# Redesigning a nanobody against a DUF5615 domain

The surface this nanobody covers on its target, a DUF5615 domain-containing protein from Chromatiales, is built mostly from helices and a loop. It combines acidic side chains with a nonpolar patch and a few basic residues.

Target sequence: MKVLCDVHMPYRLVNQRRERGVDATHVNRILDGSETKDSEVAAFADANAMVLISKDRDFRDSHFLSGTPARLLRVTLGNLSNTALLALFEEHWDALACALAESPRYVELDSGGVIVFETTAHRTSW

Starting nanobody: QVQLVESGGGLVQAGGSLRLSCAASGSISRIFFMGWYRQAPGKERELVAAIALRRGITYYADSVKGRFTISRDNAKNTVYLQMNSLKPEDTAVYYCAALLRYRARMYWGQGTQVTVSS

Co-folded model of the target and the binder:
Amino acid sequence: MKVLCDVHMPYRLVNQRRERGVDATHVNRILDGSETKDSEVAAFADANAMVLISKDRDFRDSHFLSGTPARLLRVTLGNLSNTALLALFEEHWDALACALAESPRYVELDSGGVIVFETTAHRTSW
Amino acid sequence: QVQLVESGGGLVQAGGSLRLSCAASGSISRIFFMGWYRQAPGKERELVAAIALRRGITYYADSVKGRFTISRDNAKNTVYLQMNSLKPEDTAVYYCAALLRYRARMYWGQGTQVTVSS
């Protein structure tokens, strides 16, 4: 499984997942960091068959409206310490990885755990 | 709009070296990312090396670290992949790819074959 963390995710998370054998990177390490537009991040993730990890609601909106990024994990936690965030990812990774093995897929992670959403077909108005 | 043209592929013995080139033309001032991908028969296409052009940040897949080097020329419209210590597992079609500012898609070259014989 390949993972791309957006600019707001900590480097410690990328490093933790790599230590567990995950092919993980960060937009600061492979793209233009915060100067990379959301649509460009999503296009890169999809071209590389990556799961995008983000806190940003705009990626959720584009996933459902436009189908990109095709695989999205949204962290819906507020101001959480890096240590607490890493502990949640350690606890729930097997469930996250299982859910995000399919594409398209939208998943949320909060303090209560993993929430998996069905991806609906693109709705067409007449 | 951008066109990407790869060159430098070929047949080489294991342990040998090749240098791939990717020449970009068209709207090249908008290019901010260039990468080399490869696809072996029956496998998915994988990113092997990339460069973010603004800051010159390089990325390498673990399978090629220490053996492959991505670089660009002074004109910033050509990138190279220096491939050293080649292994039969490196046999694939190699593709150049680019991302442009204000475009939500990856642009691809047509690919160049690299074959590493034992």

Numbering runs sequentially along each chain, not by an antibody scheme. All structures and outcomes here are computed, so a prediction, not an assay, settles each verdict.

At the start, the nanobody's three binding loops, CDR1, CDR2 and CDR3, all reach the target. CDR2 lies along the target's Arg29 to Glu35, CDR3 extends along the helix bearing the target's Glu40, Phe44 and Ala47, and CDR1 touches both regions. Each candidate carries substitutions in the nanobody and is compared with the parent, the best design so far.

## 1. Binder positions 32 and 106

What happens with p.Phe32Val/p.Met106Phe, in CDR1 and CDR3?

Prediction: a gain, and this candidate becomes the parent. Phe32 rested against the target's Asp32, Thr36 and Glu40, whereas the smaller valine only grazes the two acids. Phe106 keeps methionine's contacts with the target's Phe44 and Ala47, a nonpolar surface that plausibly suits a ring.

Elsewhere, the backbones of binder Arg54 and Arg55 gain hydrogen bonds to the target's Asp32. CDR3 gives up Leu99's contact with target Phe44, Arg101's salt bridge to target Asp32 and Tyr102's backbone hydrogen bond to target Glu40. Neither substitution can take sole credit.

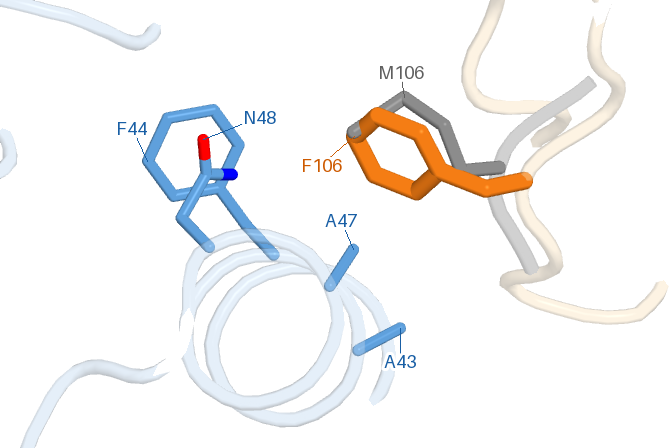
The p.Met106Phe site, with the old side chain in gray, the new one in orange and the target's Ala43, Phe44, Ala47 and Asn48 in blue. In every panel, a dashed line is a polar contact in that particular model; a bond that most other predictions lack is treated as absent in the text.

## 2. Binder positions 32 and 57

How does p.Val32Leu/p.Ile57Leu, in CDR1 and CDR2, compare?

Prediction: a large loss, with no reliable placement on the target. In the parent, Val32 skims the target's Asp32 and Glu40, and Ile57 leans on the target's Arg29. Leucine adds bulk at the first site and moves a branch point at the second, and either could upset the fit.

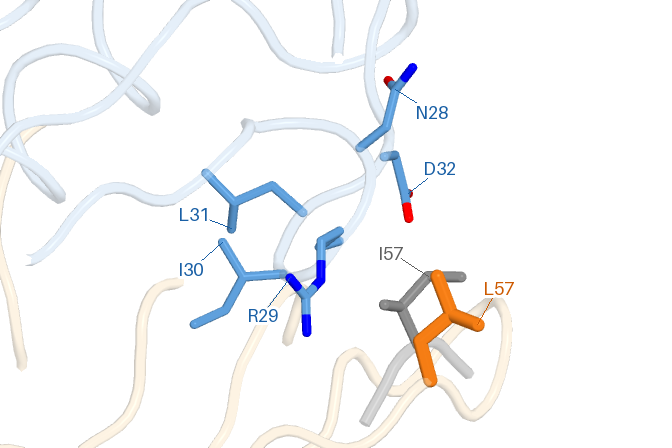
The p.Ile57Leu site beside the target's Asn28 to Asp32.

## 3. Binder position 54

What follows from p.Arg54Asp in CDR2?

Prediction: this single substitution brings a large loss and leaves the docking uncertain. Arg54 lies against the target's Asp32 and hydrogen-bonds to it through the binder backbone. Aspartate puts a negative charge near that acid and the target's Glu35, so repulsion is a likely contributor.

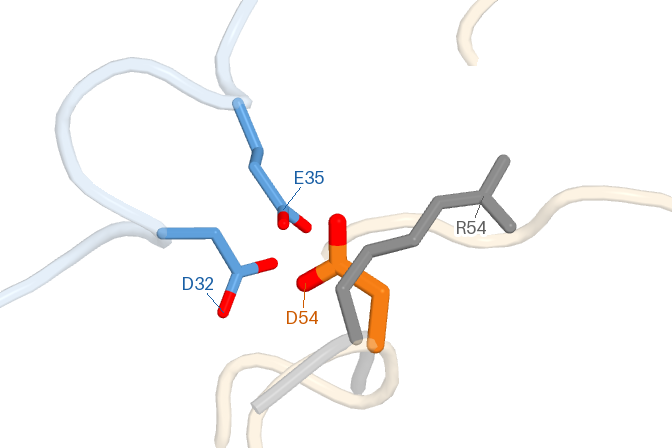
The p.Arg54Asp variant laid onto the parent's pose, with target Asp32 and Glu35.

## 4. Binder positions 56 and 101

How does p.Gly56His/p.Arg101Tyr, in CDR2 and CDR3, fare?

Prediction: a large loss, and no dependable complex emerges. Arg101 forms a salt bridge with the target's Glu40, hydrogen-bonds to the backbone of target Glu35, and lies against target Lys37 despite their like charges. Tyrosine cannot keep the salt bridge. However, histidine also adds bulk where Gly56 only brushes the target's Asp32, so the cause stays open.

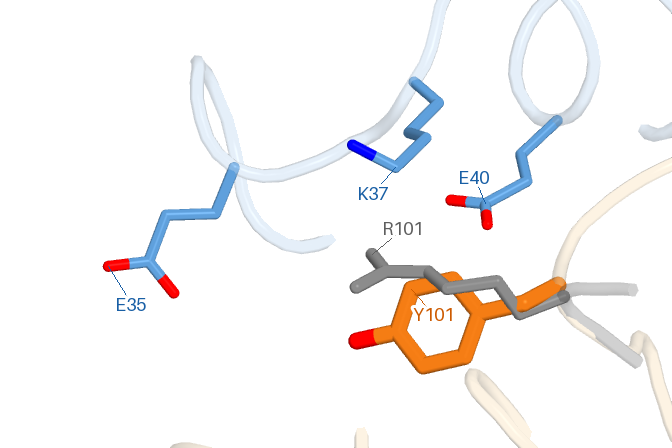
The p.Arg101Tyr variant laid onto the parent's pose, with target Glu35, Lys37 and Glu40.

## 5. Binder positions 33 and 53

What is the effect of p.Phe33Tyr/p.Leu53Ile, in CDR1 and CDR2?

Prediction: the pair gives a loss. Tyr33 sits against the target's Leu31 and Phe44 as phenylalanine did, and Ile53 has leucine's marginal contact with the target's Asp32. These contacts do not explain the result, although a hydroxyl may be unwelcome in such a nonpolar spot.

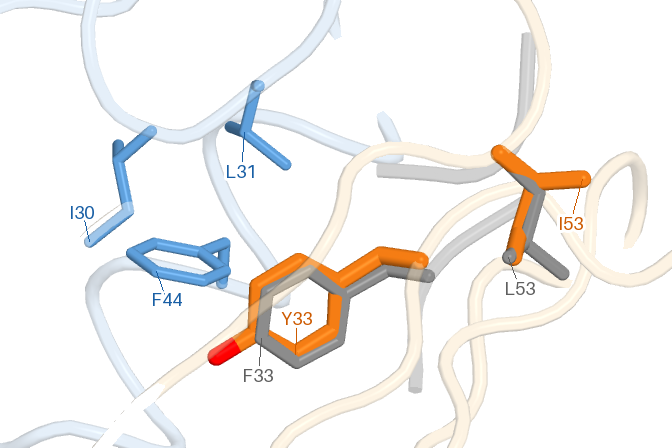
The p.Phe33Tyr/p.Leu53Ile sites with the target's Ile30, Leu31 and Phe44.

## 6. Binder position 54

What does p.Arg54Tyr do in CDR2?

Prediction: a large loss, with no trustworthy pose. Tyrosine is neutral, so repulsion alone cannot account for both losses at this position. Tyrosine and aspartate each remove a long, flexible, positive side chain from beside the target's Asp32, which suggests that this acidic loop favors arginine's own chemistry.

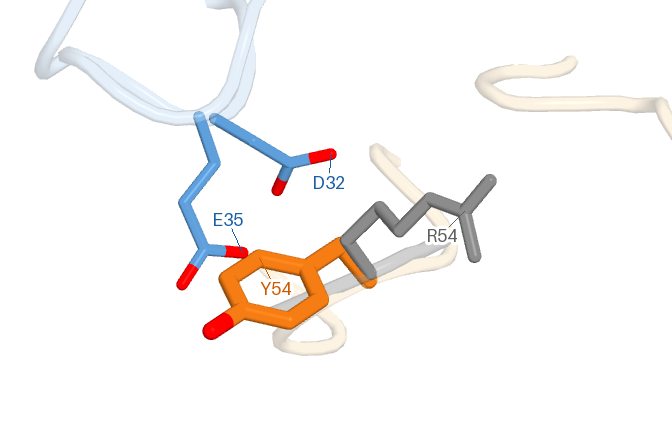
The p.Arg54Tyr variant laid onto the parent's pose, with target Asp32 and Glu35.

## 7. Binder position 55

Where does p.Arg55His, also in CDR2, leave the design?

Prediction: the result is a loss. Histidine still touches the target's Asp32 and keeps the hydrogen bond to it from the binder backbone. It drops arginine's bond to that residue's own backbone, and trades packing against target Glu35 for a hydrogen bond. A shorter, mostly neutral side chain probably complements this acidic loop less well.

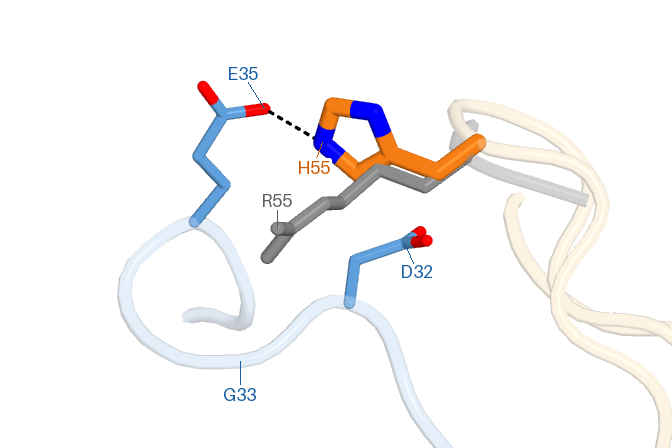
The p.Arg55His site with the target's Asp32, Gly33 and Glu35.

## 8. Binder positions 101 and 106

What comes of p.Arg101Asn/p.Phe106Val, both in CDR3?

Prediction: a large loss, without a credible binding arrangement. Both side chains shrink. Asparagine may fall short of the target's Lys37 and Glu40, and valine offers less surface to the target's Phe44 and Ala47. The share of each is unknown.

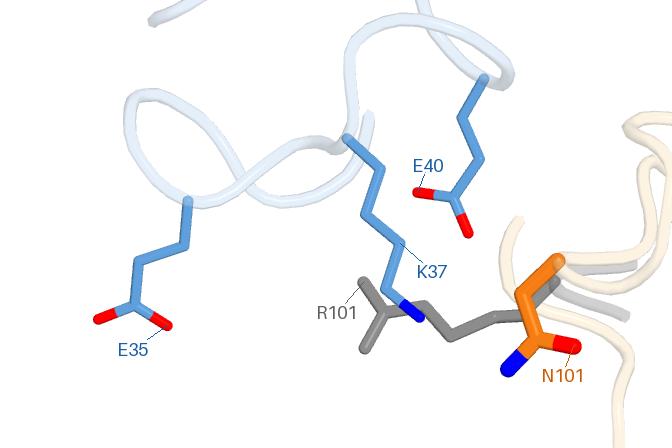
The p.Arg101Asn site with the target's Glu35, Lys37 and Glu40.

## 9. Binder position 100

How does the design respond to p.Leu100Arg in CDR3?

Prediction: a gain, making this the new parent. Neither leucine nor arginine touches the target consistently, so contacts offer no explanation. The added charge might complement the acidic surface from a distance, or the loop's shape might benefit.

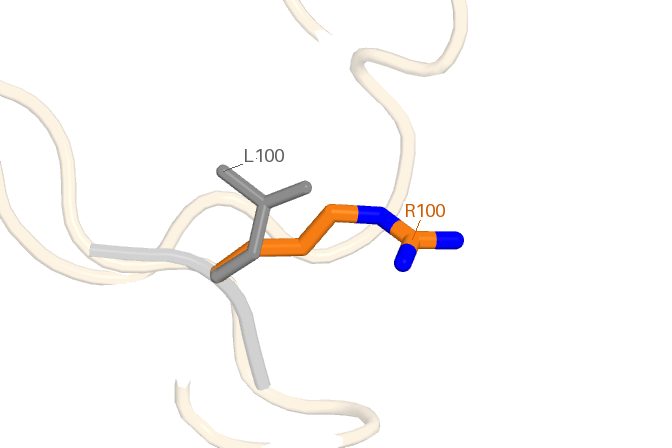
The p.Leu100Arg site, with no target residue close enough to draw.

## 10. Binder positions 57 and 106

What happens with p.Ile57Lys/p.Phe106Met, in CDR2 and CDR3?

Prediction: the pair causes a large loss, and the nanobody's position becomes uncertain. Lysine brings a positive charge to where isoleucine meets the target's Arg29, inviting repulsion. Methionine restores the starting residue, removing the ring from the target's Phe44 and Ala47. Either change could contribute.

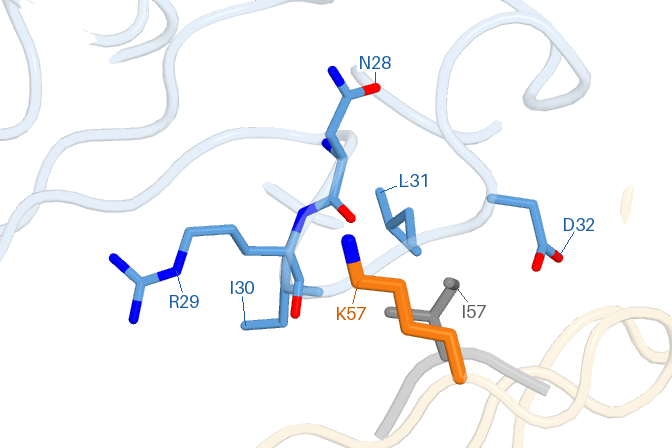
The p.Ile57Lys variant laid onto the parent's pose, with target Asn28 to Asp32.

## 11. Binder positions 54 and 104

How does p.Arg54Tyr/p.Ala104Leu, in CDR2 and CDR3, compare?

Prediction: a large loss, with no convincing complex. In this parent, Arg54 has a salt bridge to the target's Glu35 as well as its contacts with target Asp32. Ala104 fits against the target's Ser39 and Glu40, where leucine might be crowded. Since p.Arg54Tyr alone gave a large loss in candidate 6, this says little about leucine.

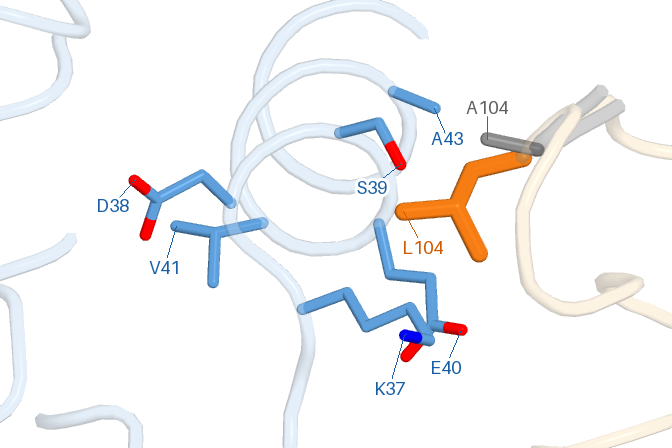
The p.Ala104Leu variant laid onto the parent's pose, with target residues including Ser39, Glu40 and Ala43.

## 12. Binder positions 55 and 57

What follows from p.Arg55Ile/p.Ile57Tyr, both in CDR2?

Prediction: here the loss is large, and no pose can be relied on. Isoleucine puts a branched hydrocarbon where Arg55 lay against the target's acidic Asp32 and Glu35, while tyrosine needs more room than Ile57 beside the target's Arg29. The result agrees with a preference for arginine at binder position 55 but does not isolate it.

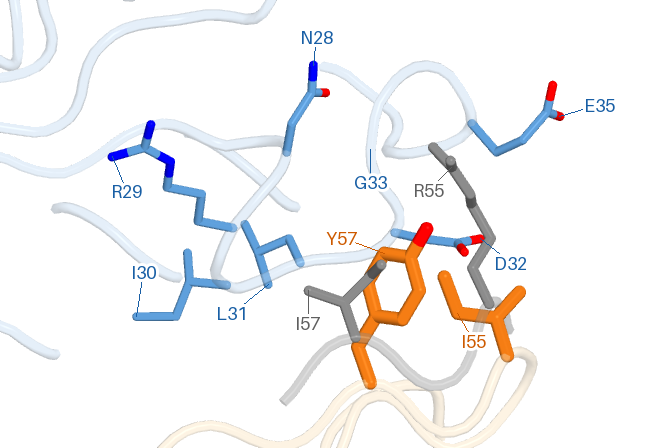
The p.Arg55Ile/p.Ile57Tyr sites with target residues including Arg29, Asp32 and Glu35.

## 13. Binder positions 102 and 103

What is the effect of p.Tyr102Ser/p.Arg103Asp in CDR3?

Prediction: a gain, and both substitutions pass into the parent. Neither position holds a lasting target contact before or after, and binder Ala104 loses its contact with target Glu40. The contacts leave the gain unexplained. Because this pair makes the binder more negative, positive charge is evidently not a general recipe.

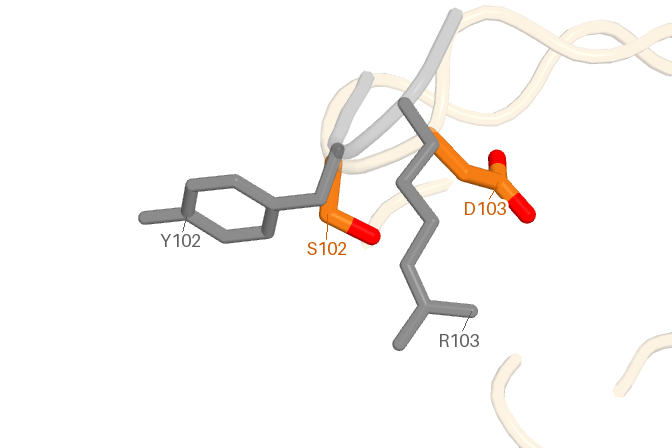
The p.Tyr102Ser/p.Arg103Asp sites, with no target residue close enough to draw.

## 14. Binder positions 33 and 53

How does p.Phe33Ser/p.Leu53Met, in CDR1 and CDR2, fare?

Prediction: a large loss, leaving the binding mode unresolved. Serine removes the ring that spans the target's Leu31 and Phe44, whereas Leu53 only glances off the target's Asp32. Lost nonpolar packing is the likelier cause, though methionine cannot be ruled out.

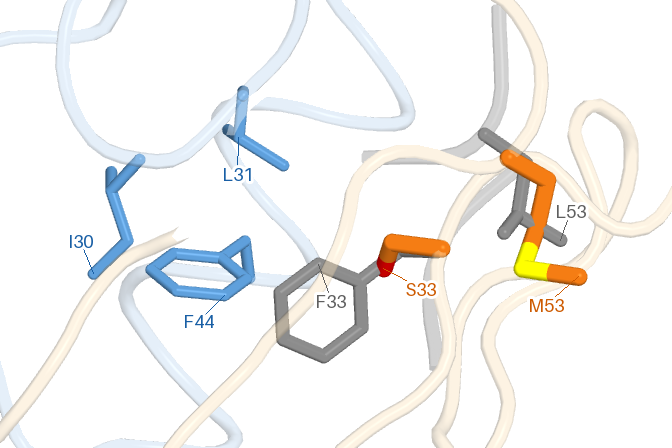
The p.Phe33Ser/p.Leu53Met variant laid onto the parent's pose, with target Ile30, Leu31 and Phe44.

## 15. Binder positions 57 and 106

What does p.Ile57Lys/p.Phe106Met do on the current parent?

Prediction: a large loss, as in candidate 10, but this time the contacts can be read. Lys57 still lies against the target's Arg29. Where Phe106 covered the target's Ala43, Phe44 and Ala47, methionine reaches only Ala47. Binder Arg54 shifts its packing from target Asp32 to Glu35, and binder Arg55 loses its packing and backbone hydrogen bond to target Asp32. Both the helix and the loop appear less well held.

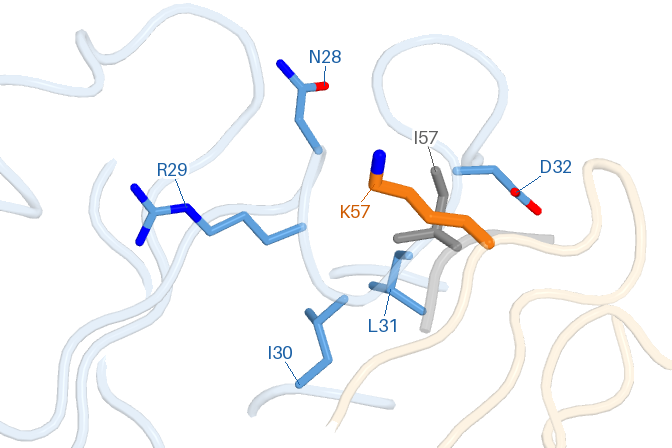
The p.Ile57Lys site beside the target's Asn28 to Asp32.

## 16. Binder positions 32 and 101

What comes of p.Val32Ser/p.Arg101Trp, in CDR1 and CDR3?

Prediction: a gain, so the pair is carried forward. Ser32 hydrogen-bonds to the target's Glu40, which valine merely grazed. Trp101 keeps the packing against target Lys37 and Glu40 and removes the like-charge pairing with that lysine. It gives up the salt bridge to target Glu40 and the hydrogen bond to target Glu35's backbone.

Binder Arg54 now forms salt bridges with the target's Asp32 and Glu40, perhaps taking over the charge pairing. Arginine at binder position 101 is thus dispensable in this setting, although the two substitutions cannot be credited separately.

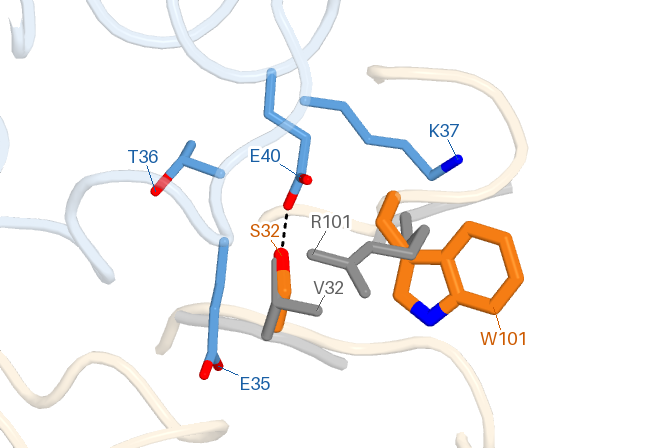
The p.Val32Ser/p.Arg101Trp sites with the target's Glu35, Thr36, Lys37 and Glu40.

## What this target wants from a binder

Candidate 16 is the best design overall, with a confidently modelled interface and a large predicted gain over the start. It carries p.Val32Ser on top of the earlier gains, making the net change p.Phe32Ser/p.Leu100Arg/p.Arg101Trp/p.Tyr102Ser/p.Arg103Asp/p.Met106Phe.

Final nanobody: QVQLVESGGGLVQAGGSLRLSCAASGSISRISFMGWYRQAPGKERELVAAIALRRGITYYADSVKGRFTISRDNAKNTVYLQMNSLKPEDTAVYYCAALRWSDARFYWGQGTQVTVSS

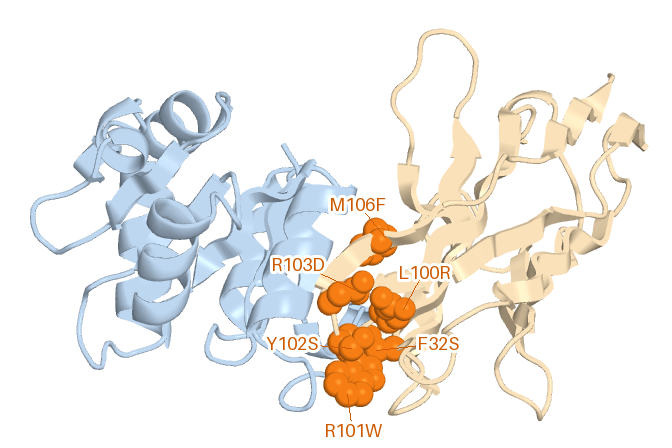
The whole final complex, with the target in pale blue, the binder in pale orange and the side chains that differ from the start as orange spheres.

The predictions most clearly favor arginines at binder positions 54 and 55, facing the target's acidic Asp32, Glu35 and Glu40, since single substitutions at both bring losses. Paired substitutions suggest phenylalanines at binder positions 33 and 106 to cover the target's Leu31, Ala43, Phe44 and Ala47, and isoleucine at 57 against the target's Arg29. They also favor a small hydrogen-bonding residue at binder position 32, for target Glu40, together with tryptophan at 101, across target Lys37 and Glu40.

In the framework, binder Tyr37 hydrogen-bonds to target Asn48 and binder Asp62 pairs with target Arg18, but neither is tested. The favored changes at binder positions 100, 102 and 103 show that residues without steady contacts also deserve attention.

The predictions argue against an acid or tyrosine at binder position 54 and histidine at 55. With less certainty, they also discourage smaller side chains in place of the two phenylalanines and a positive charge beside the target's Arg29.